Target sequence, a DUF4365 domain-containing protein from Bacteroidota: MAELNIIPECYVDTKVAEILGQAKGKYNHQKGCGNVANKMIRLNNSECLGIIDEDLNKGAKAAYFSEFNVVLQTESLILKIHKQRKHYLILIRPEIEKWLMNDANAIGINPSHKDYNLPADLQGFKEVTKIKDIDKNEGFKNFVKKLIREEAPSITTLKHWIGLFKNNELHTVK

Starting binder, a 66-residue minibinder: SSDAMVEAIIRILDALADRFSIQELYRIARELLEATGATSPESRARVRRALRRILFERFARQARQQ

Co-folded model of the target and the binder:
């Protein structure tokens, strides 16, 4: 029930969130921020957590997201809460692929290492994550698990917030 | 020495811990390691352990503020 109320925007965001939450296949993935917003709206009085890329260069975001206030903002993550409902929104800055590469750089992990075999440049990295079924890419899974195991800063913060949400404690972040 | 430089970097990060975001502290730490030449795997690991301690102290402080 609570896990269906975690609503990631894209396939890569969904996979990362599921690894962090140890909830393979249990999150309610919605393609595109408009579908995330519509699902959140339909959940009305139920607590839910949307996870979307910030991606400032895309077109208009769903109007529903304008009803949220910023709780906490860093260079890599924004946490927002809805003005009226128990709805939360996490924005990944600037987008999930660059976000993962930034965390790897922060702790000295190279995506091109033989254990991961991922491109070390952003465009190449995006091409791998967009073209293949990312659930079946063992290198990508090992890469994300390494960032989690080594407690890279942004992925550790996201893990913490997802944990708080699952425990009905996300409102305590300020 | 490299050991003395790492200790100084950690003291700087601790002094800055409440003034910067964790992402900024990781960036500052990387710049300090590079500027001082303390770039061995061992030096980087020591500084990373300090950064992780600071990160988890922030989580604890956030929880206490409710």
């Amino acid at each position: 029930m609570a896990e269906l109320n975690i609503i990631p925007e894209c396939y890569v965001d969904t996979k990362v969130a599921e690894i962090l939450g140890q909830a393979k296949g249990k999150y309610n993935h919605q393609k595109g921020c408009g579908n995330v917003a519509n699902k959140m709206i339909r959940l009305n009085n139920s607590e839910c957590l949307g996870i979307i890329d910030e991606d400032l260069n895309k077109g208009a975001k769903a109007a529903y997201f304008s009803e949220f206030n910023v709780v906490l903002q860093t260079e890599s993550l924004i946490l927002k809460i809805h003005k009226q409902r128990k709805h939360y929104l996490i924005l990944i800055r600037p987008e999930i692929e660059k976000w993962l590469m930034n965390d790897a750089n922060a702790i000295g992990i190279n995506p091109s290492h033989k254990d991961y075999n991922l491109p070390a440049d952003l465009q190449g990295f995006k091409e791998v994550t967009k073209i293949k079924d990312i659930d079946k890419n063992e290198g990508f899974k090992n890469f994300v698990k390494k960032l989690i195991r080594e407690e890279a800063p942004s992925i550790t913060t996201l893990k913490h917030w997802i944990g708080l949400f699952k425990n009905n404690e996300l409102h305590t972040v300020k | 020495s490299s050991d003395a430089m790492v200790e100084a970097i950690i003291r700087i990060l601790d002094a800055l811990a409440d003034r910067f975001s964790i992402q900024e502290l990781y960036r500052i730490a990387r710049e300090l390691l590079e500027a001082t030449g303390a770039t061995s795997p061992e030096s980087r690991a020591r500084v990373r352990r300090a950064l992780r301690r600071i990160l988890f102290e922030r989580f604890a402080r956030q929880a206490r503020q409710q």

Every structure and every verdict in these notes came out of a computer model; none was measured at the bench.

The starting design faced the target with its second and third helices. On helix 2, Ile22 and Tyr26 lay against the target's Pro153, and Tyr26 also reached the target's Ala106. Gln23 hydrogen-bonded to the target's Ser76 and Ser154, while Glu24 sat near the target's Glu75, a neighbor of like charge. On helix 3, Arg48 held the backbone of the target's Ile107, Arg52 formed a salt bridge with the target's Glu151, and Leu55, Phe56 and Phe59 covered a patch around the target's Thr156, Thr157 and His160. Gln65 rested on the target's Lys174 at the edge.

Each step below made its changes on the incumbent, the best design up to that point. Before reading each outcome, try to guess it.

## Step 1: p.Arg48Tyr and p.Leu55Ile

Both changes fell on helix 3. Arg48 hydrogen-bonded to the backbone of the target's Ile107 and lay against that residue; Leu55 covered the target's Thr156.

The pair was strongly disfavored by the calculation, and the incumbent stayed. The model gave no placement reliable enough to read new contacts from. Tyrosine lacks arginine's positive charge, which may have mattered beside an acidic stretch of target, but the two changes were not separated.

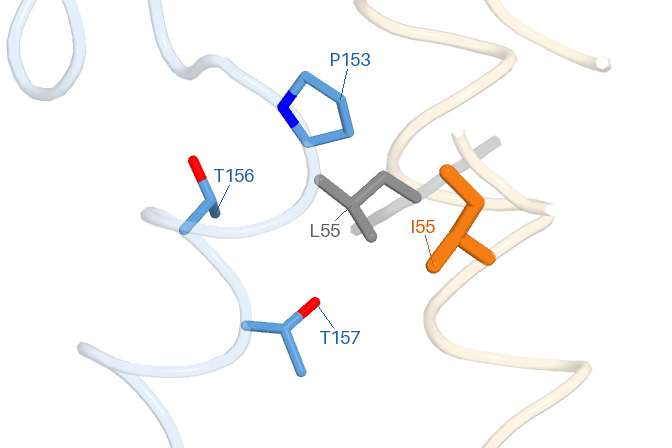
Close-up of p.Leu55Ile, with the old side chain in gray, the new one in orange and the target's Pro153, Thr156 and Thr157 in blue. Each close-up shows one of several predicted models, with close polar atoms joined by dashes; the discussion ignores those that don't recur across predictions.

## Step 2: p.Gln62Asn and p.Gln65Glu

These changes sat near the end of helix 3. Gln62 only grazed the target's Leu72, Thr172 and Val173, while Gln65 rested on the target's Lys174.

Predicted binding was essentially unchanged, so the incumbent was kept. Asn62 still made only glancing contact, now with the target's Thr172, Val173 and Lys174, and Glu65 touched Lys174 more lightly than glutamine had. An acid near a lysine looks attractive on paper, but no salt bridge appeared, which may be why nothing was gained.

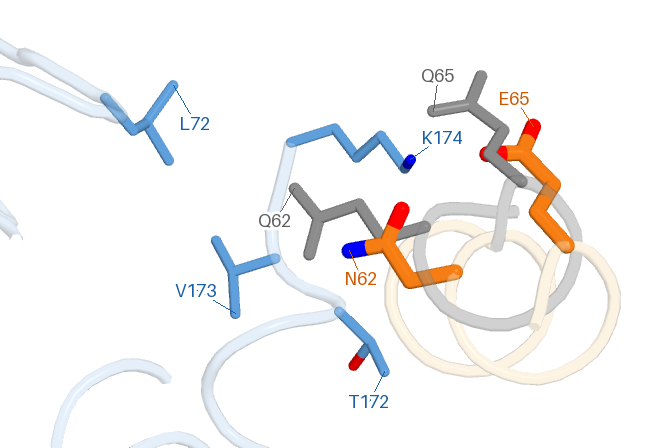
Close-up of p.Gln62Asn and p.Gln65Glu, with the target's Leu72, Thr172, Val173 and Lys174.

## Step 3: p.Arg27Asn and p.Phe59Tyr

Arg27, on helix 2, had no lasting contact with the target. Phe59, on helix 3, packed against the target's Thr156, Thr157 and His160.

The result was a much poorer predicted binder, and the incumbent stood. No trustworthy pose came back, so the new contacts are unknown. Tyrosine keeps the ring but adds a polar hydroxyl, which may have suited a nonpolar contact badly; the part played by Asn27 can't be told apart.

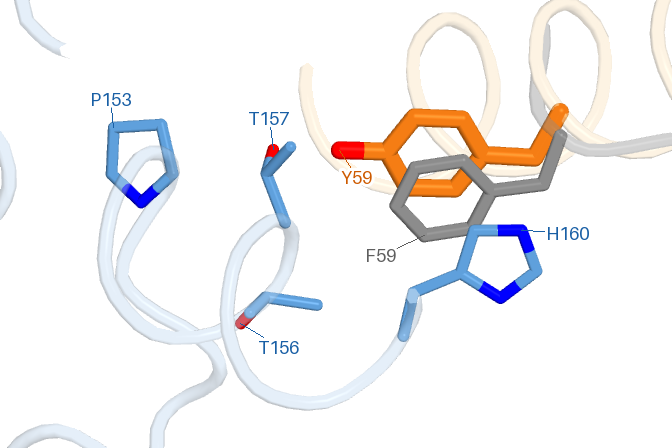
Close-up of p.Phe59Tyr, laid onto the earlier design's pose, with the target's Pro153, Thr156, Thr157 and His160.

## Step 4: p.Arg27Gln and p.Phe56Gln

Arg27 was changed again, still without a steady partner on the target. Phe56, on helix 3, covered the target's Glu151 and Thr156.

Predicted binding was far weaker, and the incumbent remained. Again the model settled on no dependable arrangement. Replacing an aromatic ring with a polar amide probably cost nonpolar contact at position 56, though Gln27 came along with it.

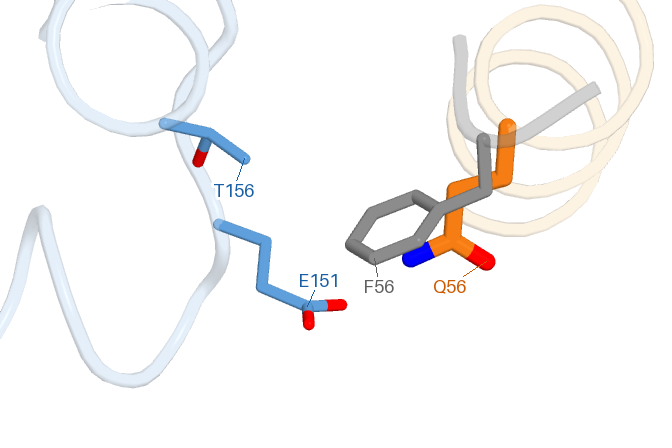
Close-up of p.Phe56Gln, laid onto the earlier design's pose, with the target's Glu151 and Thr156.

## Step 5: p.Glu24Ala and p.Arg27Lys

Both residues were on helix 2. Glu24 lay close to the target's Glu75, negative facing negative, and Arg27 still had no settled contact.

The calculation disfavored the pair, and the incumbent was retained. The predicted placement was too uncertain to interpret. Removing a like-charge clash would be expected to help, and lysine preserves arginine's charge, so the contacts don't explain this result.

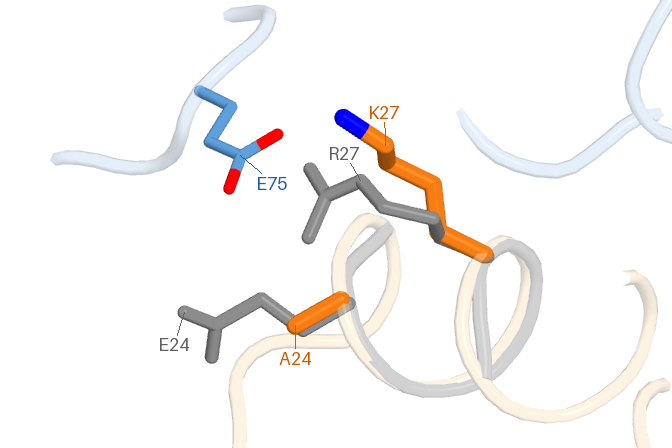
Close-up of p.Glu24Ala and p.Arg27Lys, laid onto the earlier design's pose, with the target's Glu75.

## Step 6: p.Gln62Ile and p.Gln66Asn

Gln62 made its slight contacts with the target's Leu72, Thr172 and Val173. Gln66, in the loop at the chain's end, had no steady contact.

This was a poorer predicted binder, and the incumbent held its place. No firm pose was available for either new residue. The old contacts were too faint to account for the loss.

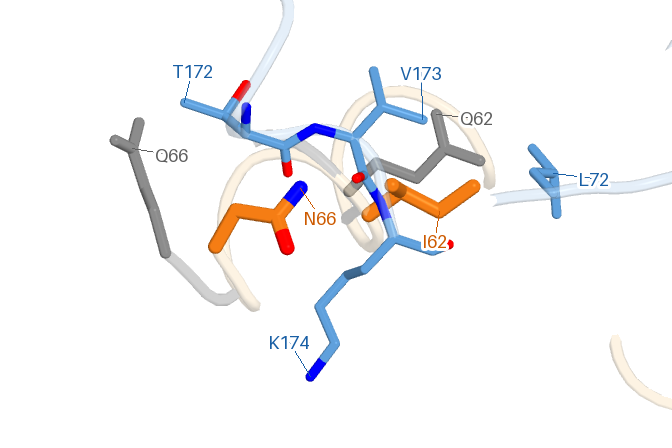
Close-up of p.Gln62Ile and p.Gln66Asn, laid onto the earlier design's pose, with the target's Leu72, Thr172, Val173 and Lys174.

## Step 7: p.Ile22Leu and p.Phe59Ala

Ile22, at the start of helix 2, packed on the target's Pro153. Phe59 covered the target's Thr156, Thr157 and His160.

Predicted binding was much weaker, and the incumbent was not replaced. The new contacts could not be read with any confidence. Alanine is far smaller than phenylalanine, so lost nonpolar surface is a plausible cause, but Leu22 may have contributed.

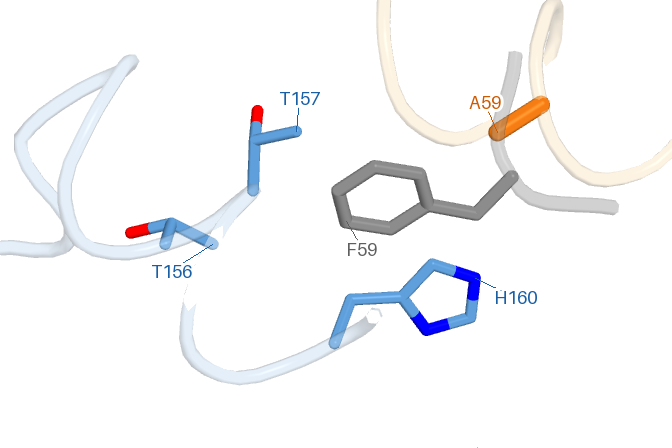
Close-up of p.Phe59Ala, laid onto the earlier design's pose, with the target's Thr156, Thr157 and His160.

## Step 8: p.Arg48Tyr and p.Phe59Gln

Arg48 still held the backbone of the target's Ile107, and Phe59 still lay on the target's Thr156, Thr157 and His160.

The calculation disfavored this pair by a wide margin, and the incumbent went on unchanged. The model did not commit to a pose. One change removed a charge and the other put a polar group where a greasy ring had been; either or both could be responsible.

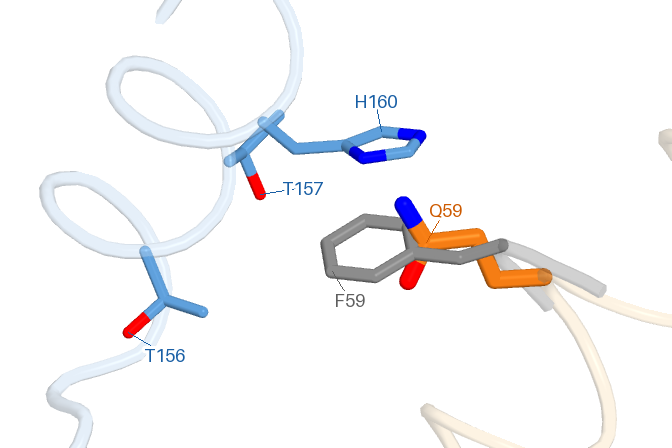
Close-up of p.Phe59Gln, laid onto the earlier design's pose, with the target's Thr156, Thr157 and His160.

## Step 9: p.Arg52Tyr and p.Gln66Ser

Arg52, on helix 3, packed on the target's Glu151 and formed a salt bridge with it. Gln66 had no lasting partner.

The changed design was a far poorer predicted binder, so the incumbent stayed. Its contacts remained unresolved. Tyrosine cannot replace arginine's positive charge opposite Glu151, which is the likeliest reason, although Ser66 changed at the same time.

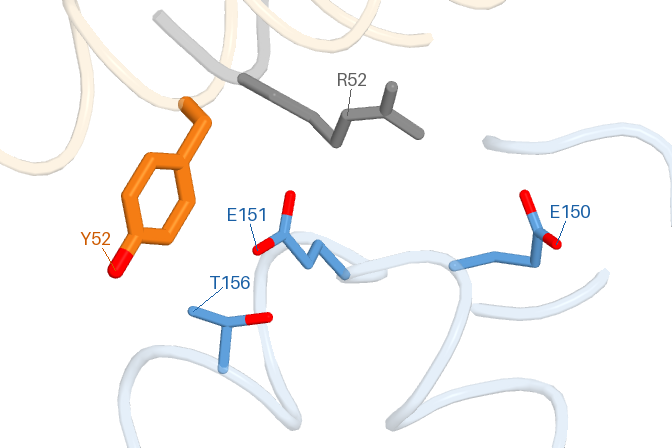
Close-up of p.Arg52Tyr, with the target's Glu150, Glu151 and Thr156.

## Step 10: p.Tyr26Ala and p.Gln66Lys

Tyr26, on helix 2, packed against the target's Ala106 and Pro153. Gln66 again touched nothing steadily.

Predicted binding was greatly weakened, and the incumbent was kept. No reliable contacts emerged. Alanine gives up the whole aromatic ring, which probably left Ala106 and Pro153 poorly covered, though Lys66 was not tested apart.

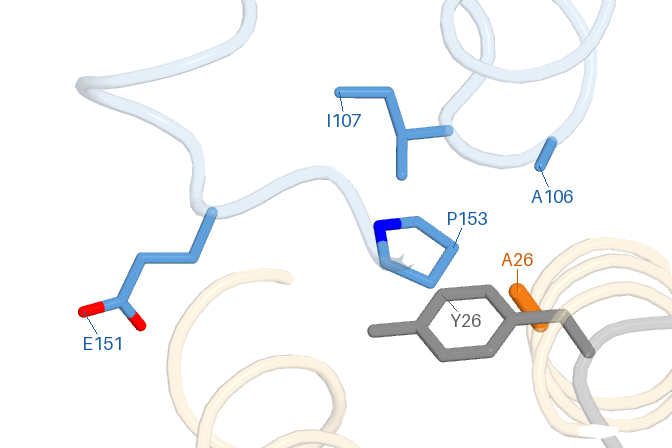
Close-up of p.Tyr26Ala, with the target's Ala106, Ile107, Glu151 and Pro153.

## Step 11: p.Ile22Met and p.Phe59Asn

Ile22 packed on the target's Pro153; Phe59 covered the target's Thr156, Thr157 and His160.

The calculation disfavored the pair, and the incumbent survived. The interface could not be placed with confidence. Asparagine is small and polar, a likely mismatch for what phenylalanine had been doing, but Met22 shares the uncertainty.

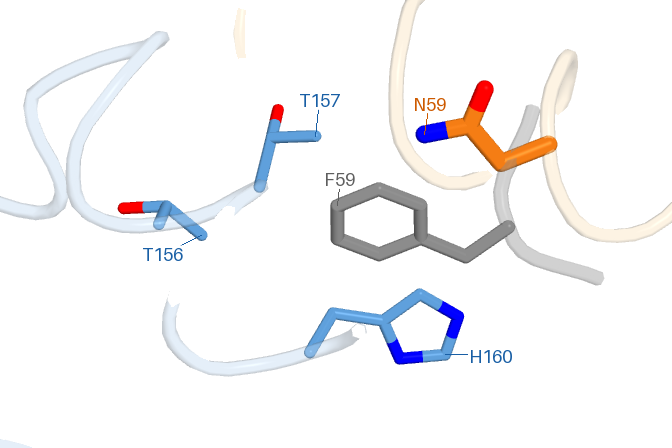
Close-up of p.Phe59Asn, laid onto the earlier design's pose, with the target's Thr156, Thr157 and His160.

## Step 12: p.Asp3Glu and p.Leu55Met

Asp3, on helix 1, had no steady contact with the target. Leu55, on helix 3, packed on the target's Thr156.

Predicted binding was far stronger, and this design became the incumbent. The pose shifted. Met55 now packed on the target's Pro153, Gln23 on Asn102 and Arg30 on Gly108, while Arg48 hydrogen-bonded to the backbone of Glu150. Gln23 lost its bonds to the target's Ser76 and Ser154, and Glu24 moved away from Glu75. Easing that like-charge contact may have helped; Glu3 still touched nothing.

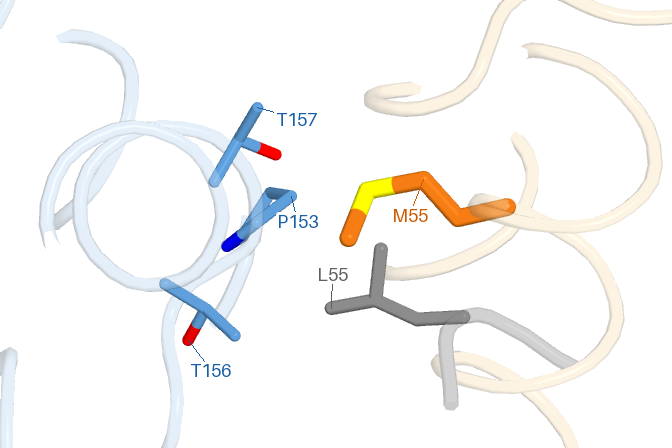
Close-up of p.Leu55Met, with the target's Pro153, Thr156 and Thr157.

## Step 13: p.Ile22Leu and p.Arg61Ala

Ile22 was still in helix 2 near the target's Pro153. Arg61, on helix 3, had no steady contact.

The pair made a far poorer predicted binder, so the step 12 design remained the incumbent. The pose moved again: Leu22 only skimmed the target's Pro153 and Thr157, and Ala61 touched nothing. Tyr26 gained Ile107 and Arg52 gained Glu151, but Gln23 lost Asn102, Arg30 lost Gly108 and Phe56 lost Thr157. Glu24 also returned to Glu75's side, and that renewed repulsion may be part of the cost.

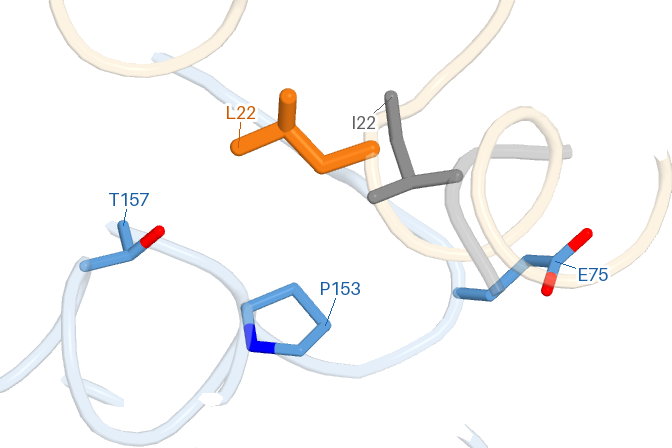
Close-up of p.Ile22Leu, with the target's Glu75, Pro153 and Thr157.

## Step 14: p.Gln23Met, p.Arg30His and p.Phe59Leu

Two changes were on helix 2. Gln23 packed on the target's Asn102 and hydrogen-bonded to its backbone; Arg30 packed on Gly108 and bonded to the backbone of Asn105. On helix 3, Phe59 packed on the target's Leu72, Thr74 and Thr157.

The trio was favored by the calculation and became the incumbent. Met23 packed on the target's Glu75, Asn102, Ala106 and Pro153. His30 packed on Ile107 and Gly108 and bonded to Ile107's backbone, while Leu59 touched its old partners only lightly. Ser21 and Arg27 also gained hydrogen bonds, to Glu75 and to the backbones of Asn105 and Ala106. Methionine's nonpolar side chain probably suited Ala106 and Pro153, but no change was isolated.

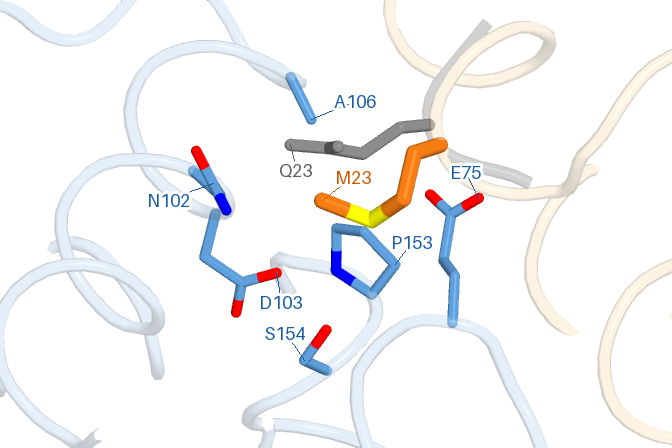
Close-up of p.Gln23Met, with the target's Glu75, Asn102, Asp103, Ala106, Pro153 and Ser154.

## Step 15: p.Ser2Glu and p.Arg58Lys

Ser2, on helix 1, and Arg58, on helix 3, both lacked a steady contact with the target.

Predicted binding barely moved, and the incumbent was kept. Neither new residue reached the target. Elsewhere, Ser21 packed on Glu75, Leu59 on Leu72 and Gln62 on Gln73, while Tyr26 lost Ala106. Changes this remote would be expected to matter little.

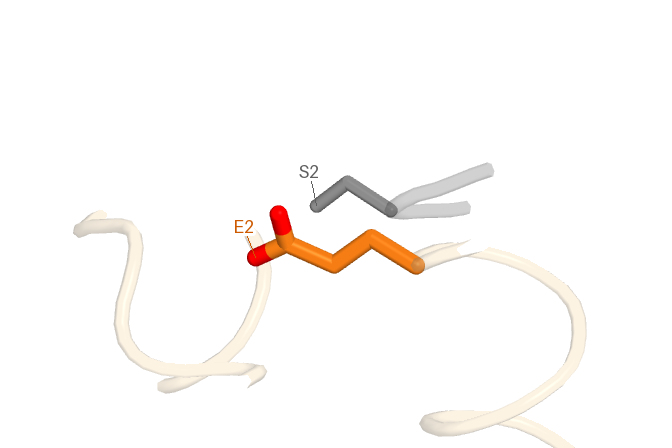
Close-up of p.Ser2Glu, where no target residue is close enough to be drawn.

## Step 16: p.Met23Gln, p.His30Tyr and p.Val47Ile

Met23 packed on the target's Glu75, Asn102, Ala106 and Pro153. His30 packed on Ile107 and Gly108 and bonded to Ile107's backbone. Val47, on helix 3, had no steady contact.

This was a poorer predicted binder, and the incumbent stayed. Gln23 kept only Ala106, Tyr30 kept only Ile107, and Ile47 touched nothing. Leu59 gained Leu72, but Ser21 lost its bond to Glu75 and Arg27 its backbone bond to Ala106. Trading methionine for a polar amide probably cost nonpolar contact, with Tyr30 a possible second cause.

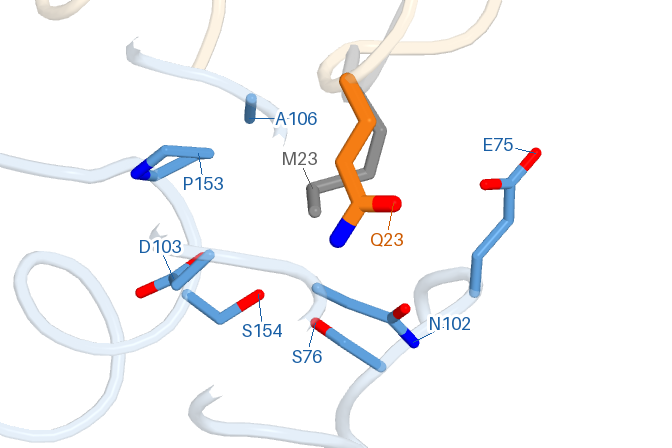
Close-up of p.Met23Gln, with the target's Glu75, Ser76, Asn102, Asp103, Ala106, Pro153 and Ser154.

## The best design

The step 14 design finished as the overall best, with far stronger predicted binding than the starting design. It carried p.Asp3Glu, p.Gln23Met, p.Arg30His, p.Leu55Met and p.Phe59Leu.

Final binder: SSEAMVEAIIRILDALADRFSIMELYRIAHELLEATGATSPESRARVRRALRRIMFERLARQARQQ

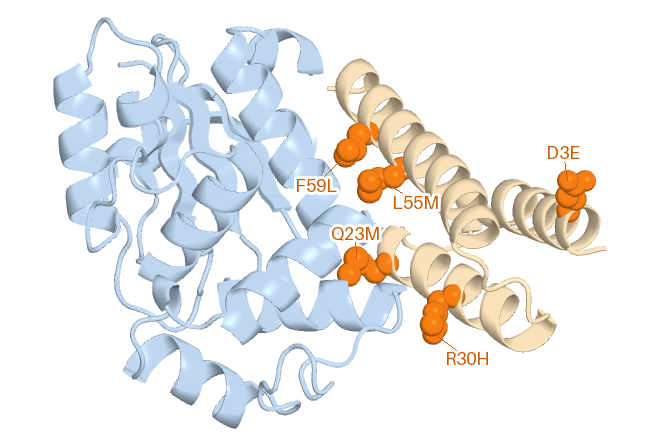
The whole final complex, with the target in pale blue, the binder in pale orange and the side chains that differ from the start as orange spheres.

## What this target wants from a binder

The predictions favored a nonpolar center flanked by positive charge. Around the target's Ala106, Pro153 and Thr156, the final design used Met23, Tyr26, Met55 and Phe56. Position 23 favored methionine over glutamine, and position 55 methionine over leucine, though both comparisons included other changes. Large losses followed when Tyr26 became alanine or Phe56 became glutamine, each with a companion change.

Beside the target's Glu150 and Glu151, the binder's Arg48 and Arg52 supplied matching charge, and tyrosine at either place accompanied a large loss. Arg27 bonded to Asn105 and to Ala106's backbone in the final model; asparagine, glutamine and lysine there all came with losses, but those were tried before the pose shifted. His30 reached Ile107's backbone, a bond that tyrosine did not keep.

Position 59 seemed to want a sizable nonpolar side chain: leucine was accepted within a favored trio, while tyrosine, alanine, glutamine and asparagine all appeared in disfavored designs. Ile22 is best left alone, since even leucine came with large losses twice. At the edge, Gln62 bonded to Gln73's backbone in the final model; asparagine there was neutral in company, isoleucine was not.

What to avoid, then, is polar or undersized residues in the nonpolar center and the loss of arginine beside the acidic pair. Most of these lessons rest on paired changes, so they are best treated as hypotheses to test one change at a time.